Engineer: The target is a universal stress protein from Betaproteobacteria, possibly a single domain of it: MYERILVATDGSELSEQAVTSAIDLAILMKAELVAVKVVHHYPTGYFEGSLLLNQMEVTRLQEQADAEAQRVVDKVKEKALAKGVESTKAVVMKSELVSEAIIEAARNFRCDLIVMASHGRRGIKRLLMGSETLHVLTHSHTPVLVLR

The starting nanobody, numbered sequentially along the chain, is: DVQLVESGGGLVQPGGSLRLSCAASGRTISTLVTGWFRQAPGKEREFVVAIGPGGSWIDAVSLEGRFTISRDNAKNTVYLQINSLRPEDTAVYYCASGRNVGTLFNFKPEDFDYWGQGTLVTVSS

The predicted pose of the binder on its target:
């Protein structure tokens, strides 16, 4: 029986299916739900000397991505509460490695199930599995439910 | 045991930036959750930001992304970059670290095993 379910979302249509499934499962199991969006951040100084981007523009783009990620997880929390999930947390994580962050989140938040889509925003529909999802499946010790 | 020493506090003008350091000894901080709390006069300690062993981090939503954490494993040091400083950011800033922080949704002071002495940041008008 699952007690705390992590759902990883990027706001895409495929991830909305994962969100819906995670919410339904949380209701059925009377489990807590943790909605996570991981935002990719580049290492400090990665773009120094770039003719294409400067530090100020990189900072602004990252701030925009962080704000959008917060809106995405807040919508999941609103949806979960409306459907009667007892406890839902909305978390934005920042990381240089997105798939590692998902695995780390499941451990740190003590989740016993990871729910995610087979592809992210940039997924190729013909491929069986996106690279982030495959990495999580390969390296996670936490059970993973993949929605396609 | 882990010892944490904060530095870099001081007086800054609104809109300015400040970088705080937290030097750790006794254990490698890359195996720990390390983060920052702050305590304004008359208030309880509140969570600011924390970085996990894998290098992922979470910041308090109320701080609107103005607080960034980084880690230098070679120096066993964690940094807090504070941007767009406001008078309400005036507080004592504490570095904290723990091995297994089991309830991480809203980091609470009791979730952390080791604490520094704090460094004062004052944002003047």
């Amino acid at each position: 029986m699952y007690e705390r379910i992590l759902v990883a979302t990027d706001g895409s249509e495929l991830s909305e299916q994962a969100v819906t499934s995670a919410i339904d499962l949380a209701i059925l199991m009377k489990a807590e739900l943790v909605a996570v969006k991981v935002v990719h951040h580049y290492p400090t100084g990665y773009f120094e000397g770039s003719l294409l981007l400067n530090q100020m523009e990189v900072t602004r783009l990252q701030e925009q991505a962080d704000a959008e990620a917060q809106r995405v997880v807040d919508k999941v929390k609103e949806k979960a509460l409306a459907k009667g999930v007892e406890s839902t947390k909305a978390v934005v994580m920042k990381s240089e490695l997105v798939s590692e962050a998902i695995i780390e989140a499941a451990r740190n938040f003590r989740c016993d199930l990871i729910v995610m889509a087979s592809h992210g925003r940039r997924g190729i529909k013909r491929l069986l599995m996106g690279s982030e999802t495959l990495h999580v499946l390969t390296h996670s010790h936490t059970p993973v439910l993949v929605l396609r | 045991d882990v010892q944490l020493v904060e530095s870099g506090g001081g007086l800054v003008q609104p809109g300015g930036s400040l970088r705080l350091s937290c030097a750790a000894s006794g254990r490698t901080i890359s195996t720990l959750v390390t983060g920052w709390f702050r305590q304004a006069p008359g208030k309880e300690r509140e969570f600011v930001v924390a970085i996990g062993p894998g290098g992922s981090w979470i910041d308090a939503v109320s701080l609107e992304g103005r607080f960034t954490i980084s880690r230098d494993n070679a120096k066993n040091t964690v940094y807090l970059q504070i941007n767009s400083l406001r008078p309400e950011d005036t507080a004592v800033y504490y570095c904290a670290s723990g091995r297994n922080v089991g309830t991480l949704f809203n980091f609470k002071p009791e979730d952390f095993d080791y604490w520094g002495q704090g460094t004062l940041v004052t944002v003047s008008s």

Analyst: However plausible they seem, all structures and binding effects here are computed, not measured.

Engineer: The first trial puts glutamine in place of the binder's Asp59, a CDR2 residue salt-bridged to the target's Lys94.

Analyst: It is predicted to be strongly deleterious, and no reliable binding arrangement emerges. Glutamine can hydrogen-bond but has no charge, so losing the attraction to lysine is the likely cause.

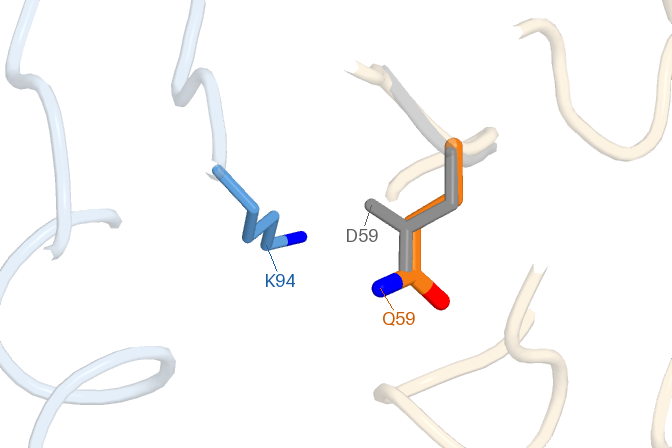
Glutamine in place of Asp59, overlaid on the earlier pose by the target's Lys94, with the old side chain gray, the new orange and target residues blue. Only one of the repeated predictions is pictured each time, with dashes for its possible hydrogen bonds; the text counts only contacts that most of the models share.

Engineer: What about lysine in place of Gly52, which grazes the target's Glu104 from CDR2?

Analyst: That is far inferior by the score, with no dependable placement on the target. Despite the opposite charge nearby, there may be no room for a long side chain.

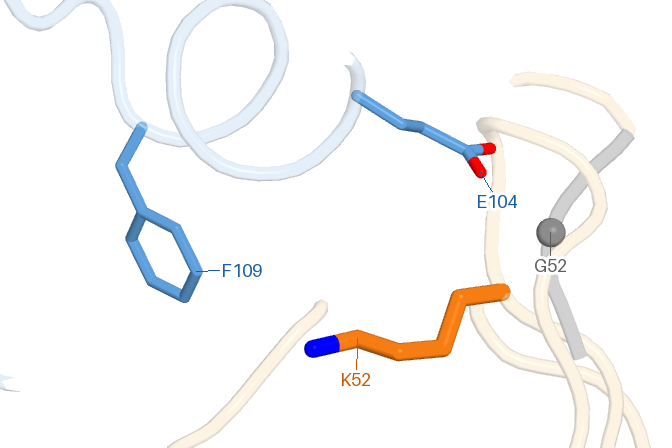
Lysine in place of Gly52, with the target's Glu104 and Phe109.

Engineer: Next come glutamate in place of Gly54, whose backbone hydrogen-bonds to the target's Glu104, and leucine in place of Asp59, the partner of Lys94.

Analyst: Together they are expected to hurt badly, and the docking becomes uncertain. Leucine cannot form the salt bridge and glutamate may repel Glu104, but their effects cannot be separated.

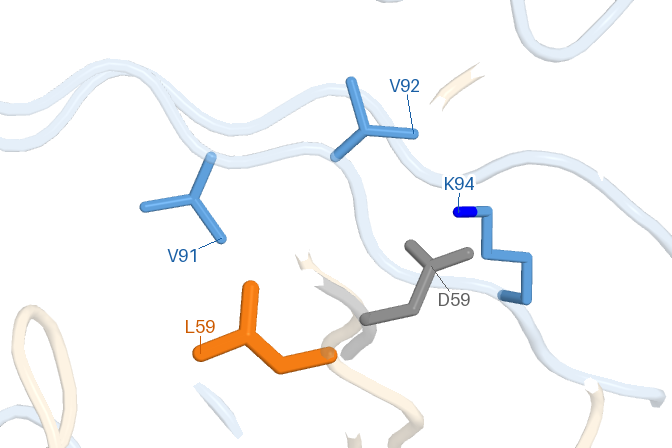
Leucine in place of Asp59, overlaid on the earlier pose by the target's Val91, Val92 and Lys94.

Engineer: Try leucine in place of Trp57 and methionine in place of Gly102. The tryptophan lies against the target's His41, Lys94 and Ser95, with a backbone-to-backbone hydrogen bond to Lys94. The glycine, in CDR3, brushes the target's Asn108.

Analyst: The pair is far inferior by the score and yields no trustworthy complex. Leucine may not replace the broad ring surface, and methionine may crowd its loop.

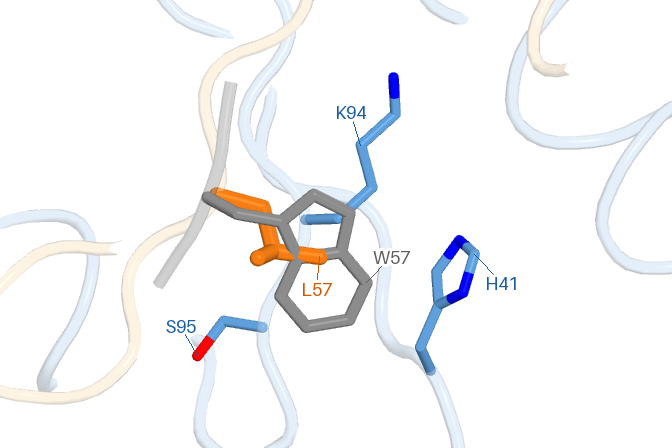
Leucine in place of Trp57, overlaid on the earlier pose by the target's His41, Lys94 and Ser95.

Engineer: And alanine in place of Gly54, bonded to the target's Glu104, with proline in place of the binder's Leu104, which rests on the target's Phe109?

Analyst: That is predicted to be about neutral, so the baseline stays. Alanine keeps the backbone bond and adds contact with Glu104, while proline still meets Phe109. Preserving those interactions probably explains the tolerance.

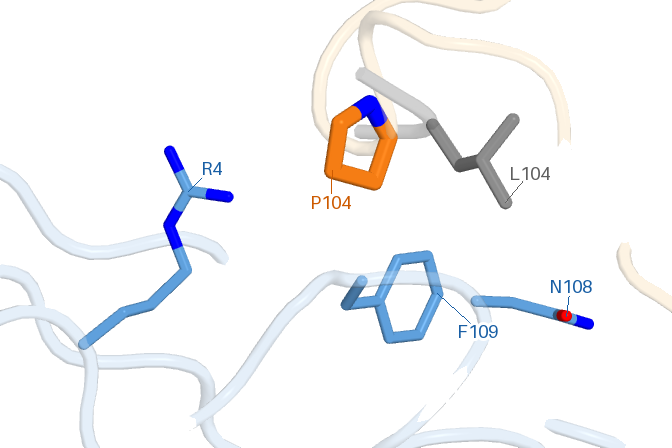
Proline in place of Leu104, with the target's Arg4, Asn108 and Phe109.

Engineer: What does alanine in place of Gly98 do? That CDR3 position has no persistent contact with the target.

Analyst: It is predicted to be beneficial and joins the baseline. Alanine makes no lasting contact either, and the binder's Leu104 loses its contact with Phe109. The contacts don't explain the gain, though alanine might restrain the loop.

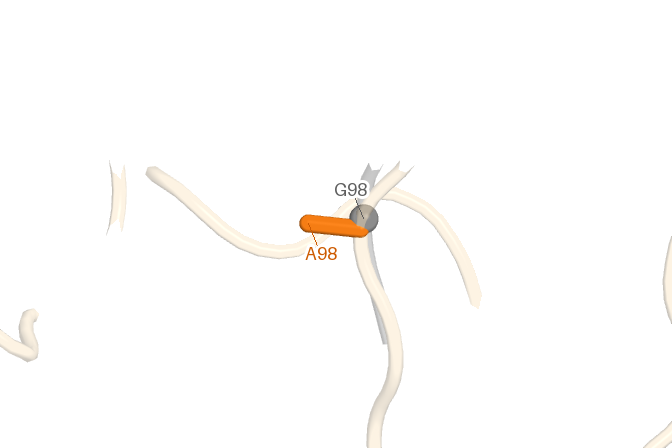
Alanine in place of Gly98, with no target residue near enough to show.

Engineer: Now aspartate in place of Ser56 and histidine in place of Val101. The serine hydrogen-bonds to the target's Ser95 and Glu104 and touches Met93 and Ala101. The valine leans on the target's Arg107.

Analyst: These are expected to hurt severely, leaving no credible binding mode. Aspartate lacks serine's hydroxyl donor and brings negative charge toward Glu104, though histidine may share the blame.

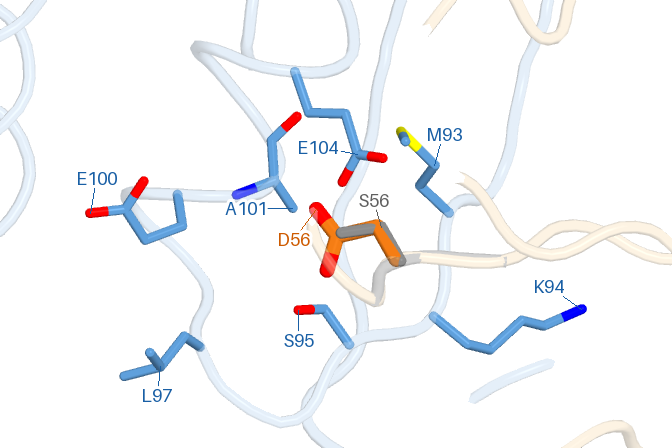
Aspartate in place of Ser56, overlaid on the earlier pose amid target residues including Met93, Ser95, Ala101 and Glu104.

Engineer: How about asparagine in place of Gly54 and tyrosine in place of Asp59, the residues bonded to the target's Glu104 and Lys94 respectively?

Analyst: The prediction is strongly deleterious, and the binder's position is unresolved. Every replacement of Asp59 so far removes its charge, which could suffice; asparagine's own effect is unknown.

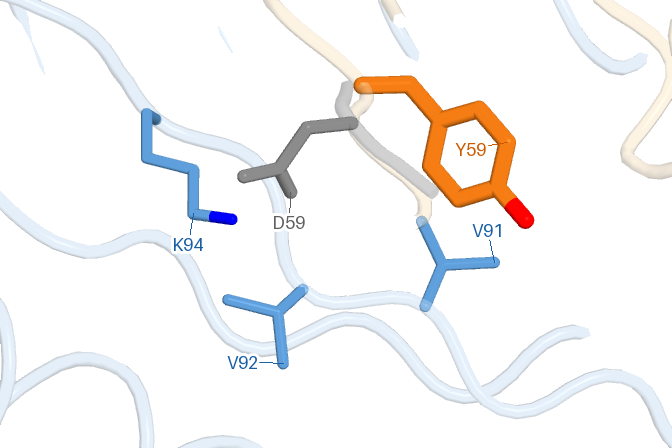
Tyrosine in place of Asp59, overlaid on the earlier pose by the target's Val91, Val92 and Lys94.

Engineer: Consider leucine in place of Ser56 and glutamine in place of Trp57. That alters the hydrogen bonding to the target's Ser95 and Glu104 and the ring against His41 and Lys94.

Analyst: By the score, this is far inferior, with no convincing fit. Losing the small hydroxyl side chain, the aromatic surface or both could be responsible.

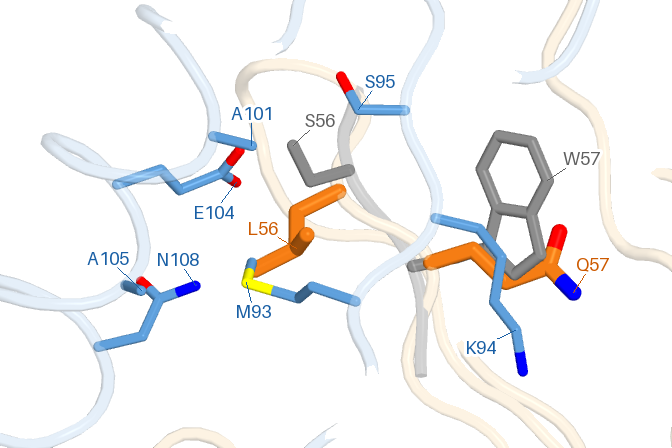
Leucine in place of Ser56 and glutamine in place of Trp57, overlaid on the earlier pose near target residues including Lys94, Ser95 and Glu104.

Engineer: What about serine in place of Thr34, a CDR1 residue with no stable target contact?

Analyst: It is expected to hurt, so threonine stays. Serine also makes no stable contact, leaving the interface without an explanation. The lost methyl may support the nanobody's own packing.

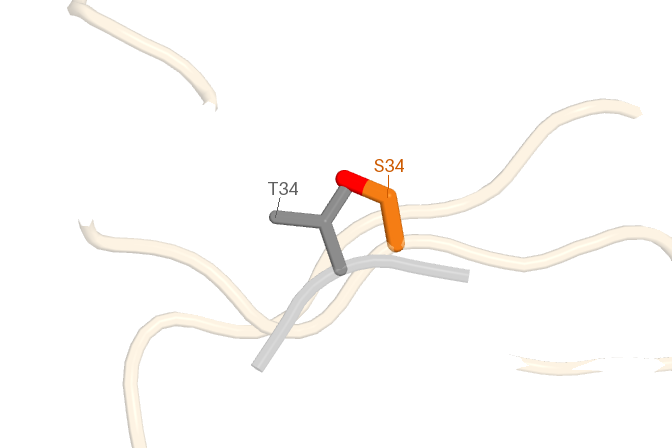
Serine in place of Thr34, with no target residue close enough to draw.

Engineer: And valine in place of Thr103, in CDR3, also without lasting target contact?

Analyst: This one is superior by the score and is carried forward. Valine doesn't engage the target consistently either. The binder's framework residue Val61 gains contact with the target's Gln70, while Ser56 loses contact with Ala101. Swapping hydroxyl for methyl may act indirectly through loop shape.

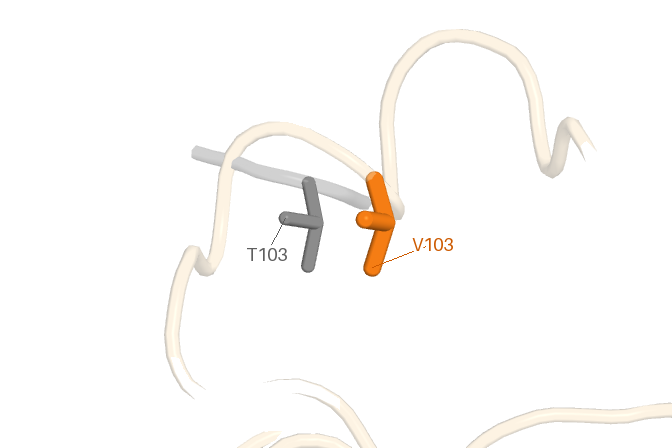
Valine in place of Thr103, with no target residue within drawing range.

Engineer: Next are aspartate in place of Asn100, which hydrogen-bonds to the target's Arg110, and phenylalanine in place of Leu104, now resting on the target's Asn108.

Analyst: The combination is predicted to be beneficial, and both mutations enter the baseline. Asp100 forms a salt bridge with Arg110, and Phe104 keeps the Asn108 contact. Charge pairing and a broader side chain could each contribute, but neither is tried alone.

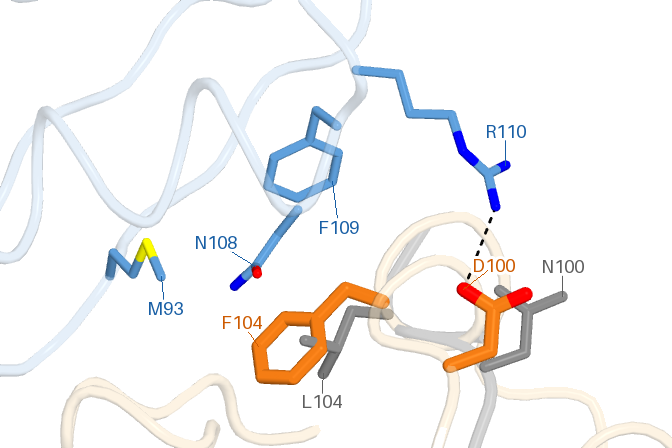
Aspartate in place of Asn100 and phenylalanine in place of Leu104, with the target's Met93, Asn108, Phe109 and Arg110.

Engineer: What happens with leucine in place of Gly102, which only skims the target's Asn108 and Arg110?

Analyst: It is expected to hurt greatly, even though leucine settles against the target's Phe109 and Arg110. Added contact isn't necessarily a gain. The loop may need glycine's small size or flexibility, which would also fit the methionine trial.

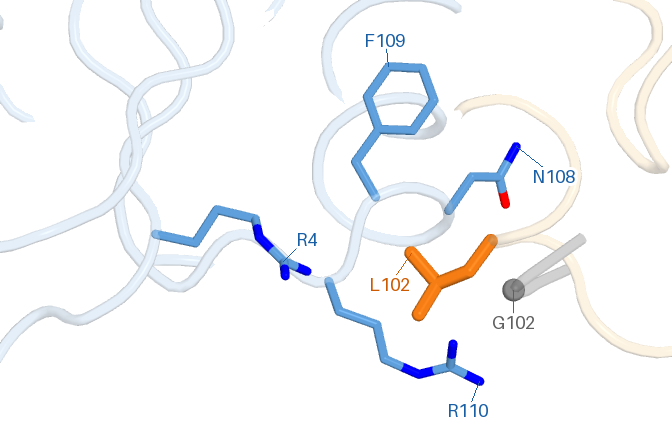
Leucine in place of Gly102, with the target's Arg4, Asn108, Phe109 and Arg110.

Engineer: Take phenylalanine in place of Gly55, which lightly touches the target's Lys94 and Glu104, and arginine in place of Ser56, which contacts Met93 and bonds to Ser95 and Glu104.

Analyst: They are predicted to be strongly deleterious, with no well-defined complex. Both add bulk where CDR2 runs close to the target, so crowding seems plausible, though either might cause it.

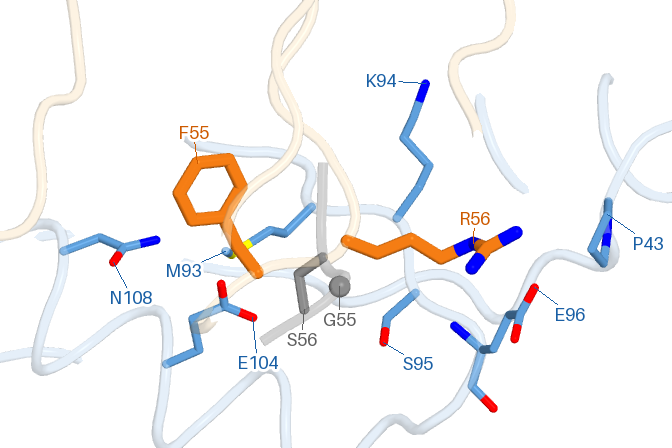
Phenylalanine in place of Gly55 and arginine in place of Ser56, overlaid on the earlier pose near target residues including Lys94, Ser95 and Glu104.

Engineer: How about leucine in place of Trp57, the ring against the target's His41, Lys94 and Ser95, with glycine in place of Phe105? That CDR3 phenylalanine contacts the target's Arg4, Lys89 and Phe109, and its backbone hydrogen-bonds to Lys89.

Analyst: The result is far inferior by the score and cannot be placed reliably. Removing both aromatics probably sacrifices too much packing, though their separate shares are unknown.

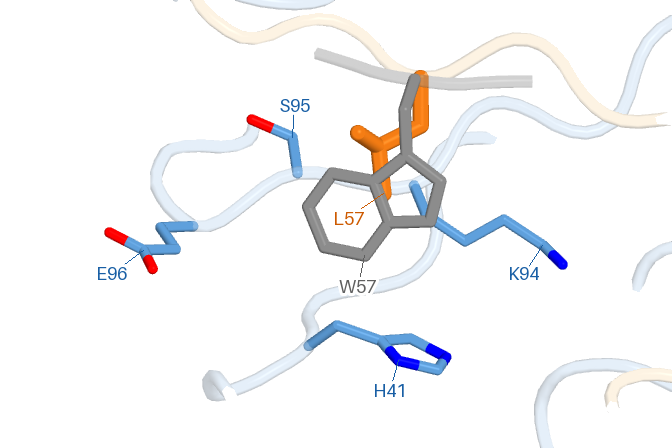
Leucine in place of Trp57, overlaid on the earlier pose by the target's His41, Lys94, Ser95 and Glu96.

Engineer: Which design is best overall?

Analyst: The baseline carrying Ala98, Asp100, Val103 and Phe104, all in CDR3. It is far superior to the start by the score, and its interface is confidently predicted. Its sequence is: DVQLVESGGGLVQPGGSLRLSCAASGRTISTLVTGWFRQAPGKEREFVVAIGPGGSWIDAVSLEGRFTISRDNAKNTVYLQINSLRPEDTAVYYCASARDVGVFFNFKPEDFDYWGQGTLVTVSS

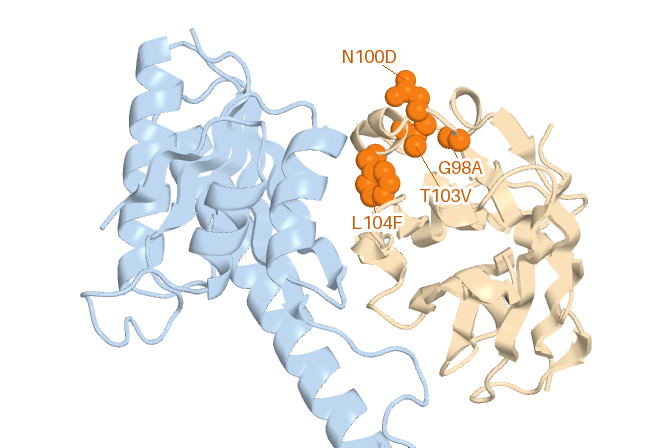
The final complex, with the target pale blue, the binder pale orange and side chains differing from the start as orange spheres.

Engineer: So what does this target want from a binder?

Analyst: The predictions favor an intact CDR2 along the target strand bearing Lys94. That means negatively charged Asp59 for the lysine, small hydroxyl-bearing Ser56 for Ser95 and Glu104, aromatic Trp57 against His41 and Lys94, and hydrophobic Ile58 against Val91, Met93 and Phe109. Glycine, or perhaps alanine, at binder position 54 keeps the backbone bond to Glu104.

In CDR3, they favor Asp100 opposite the target's Arg110, Val101 and Phe104 against Asn108, and Phe105 against Arg4, Lys89 and Phe109. Off the interface, they prefer the binder's Thr34, Ala98 and Val103.

They argue against neutralizing Asp59 or adding bulk at Gly52 or Gly102. Replacing Gly55, Ser56, Trp57 or Phe105 also looks risky, although that evidence comes only from paired mutations.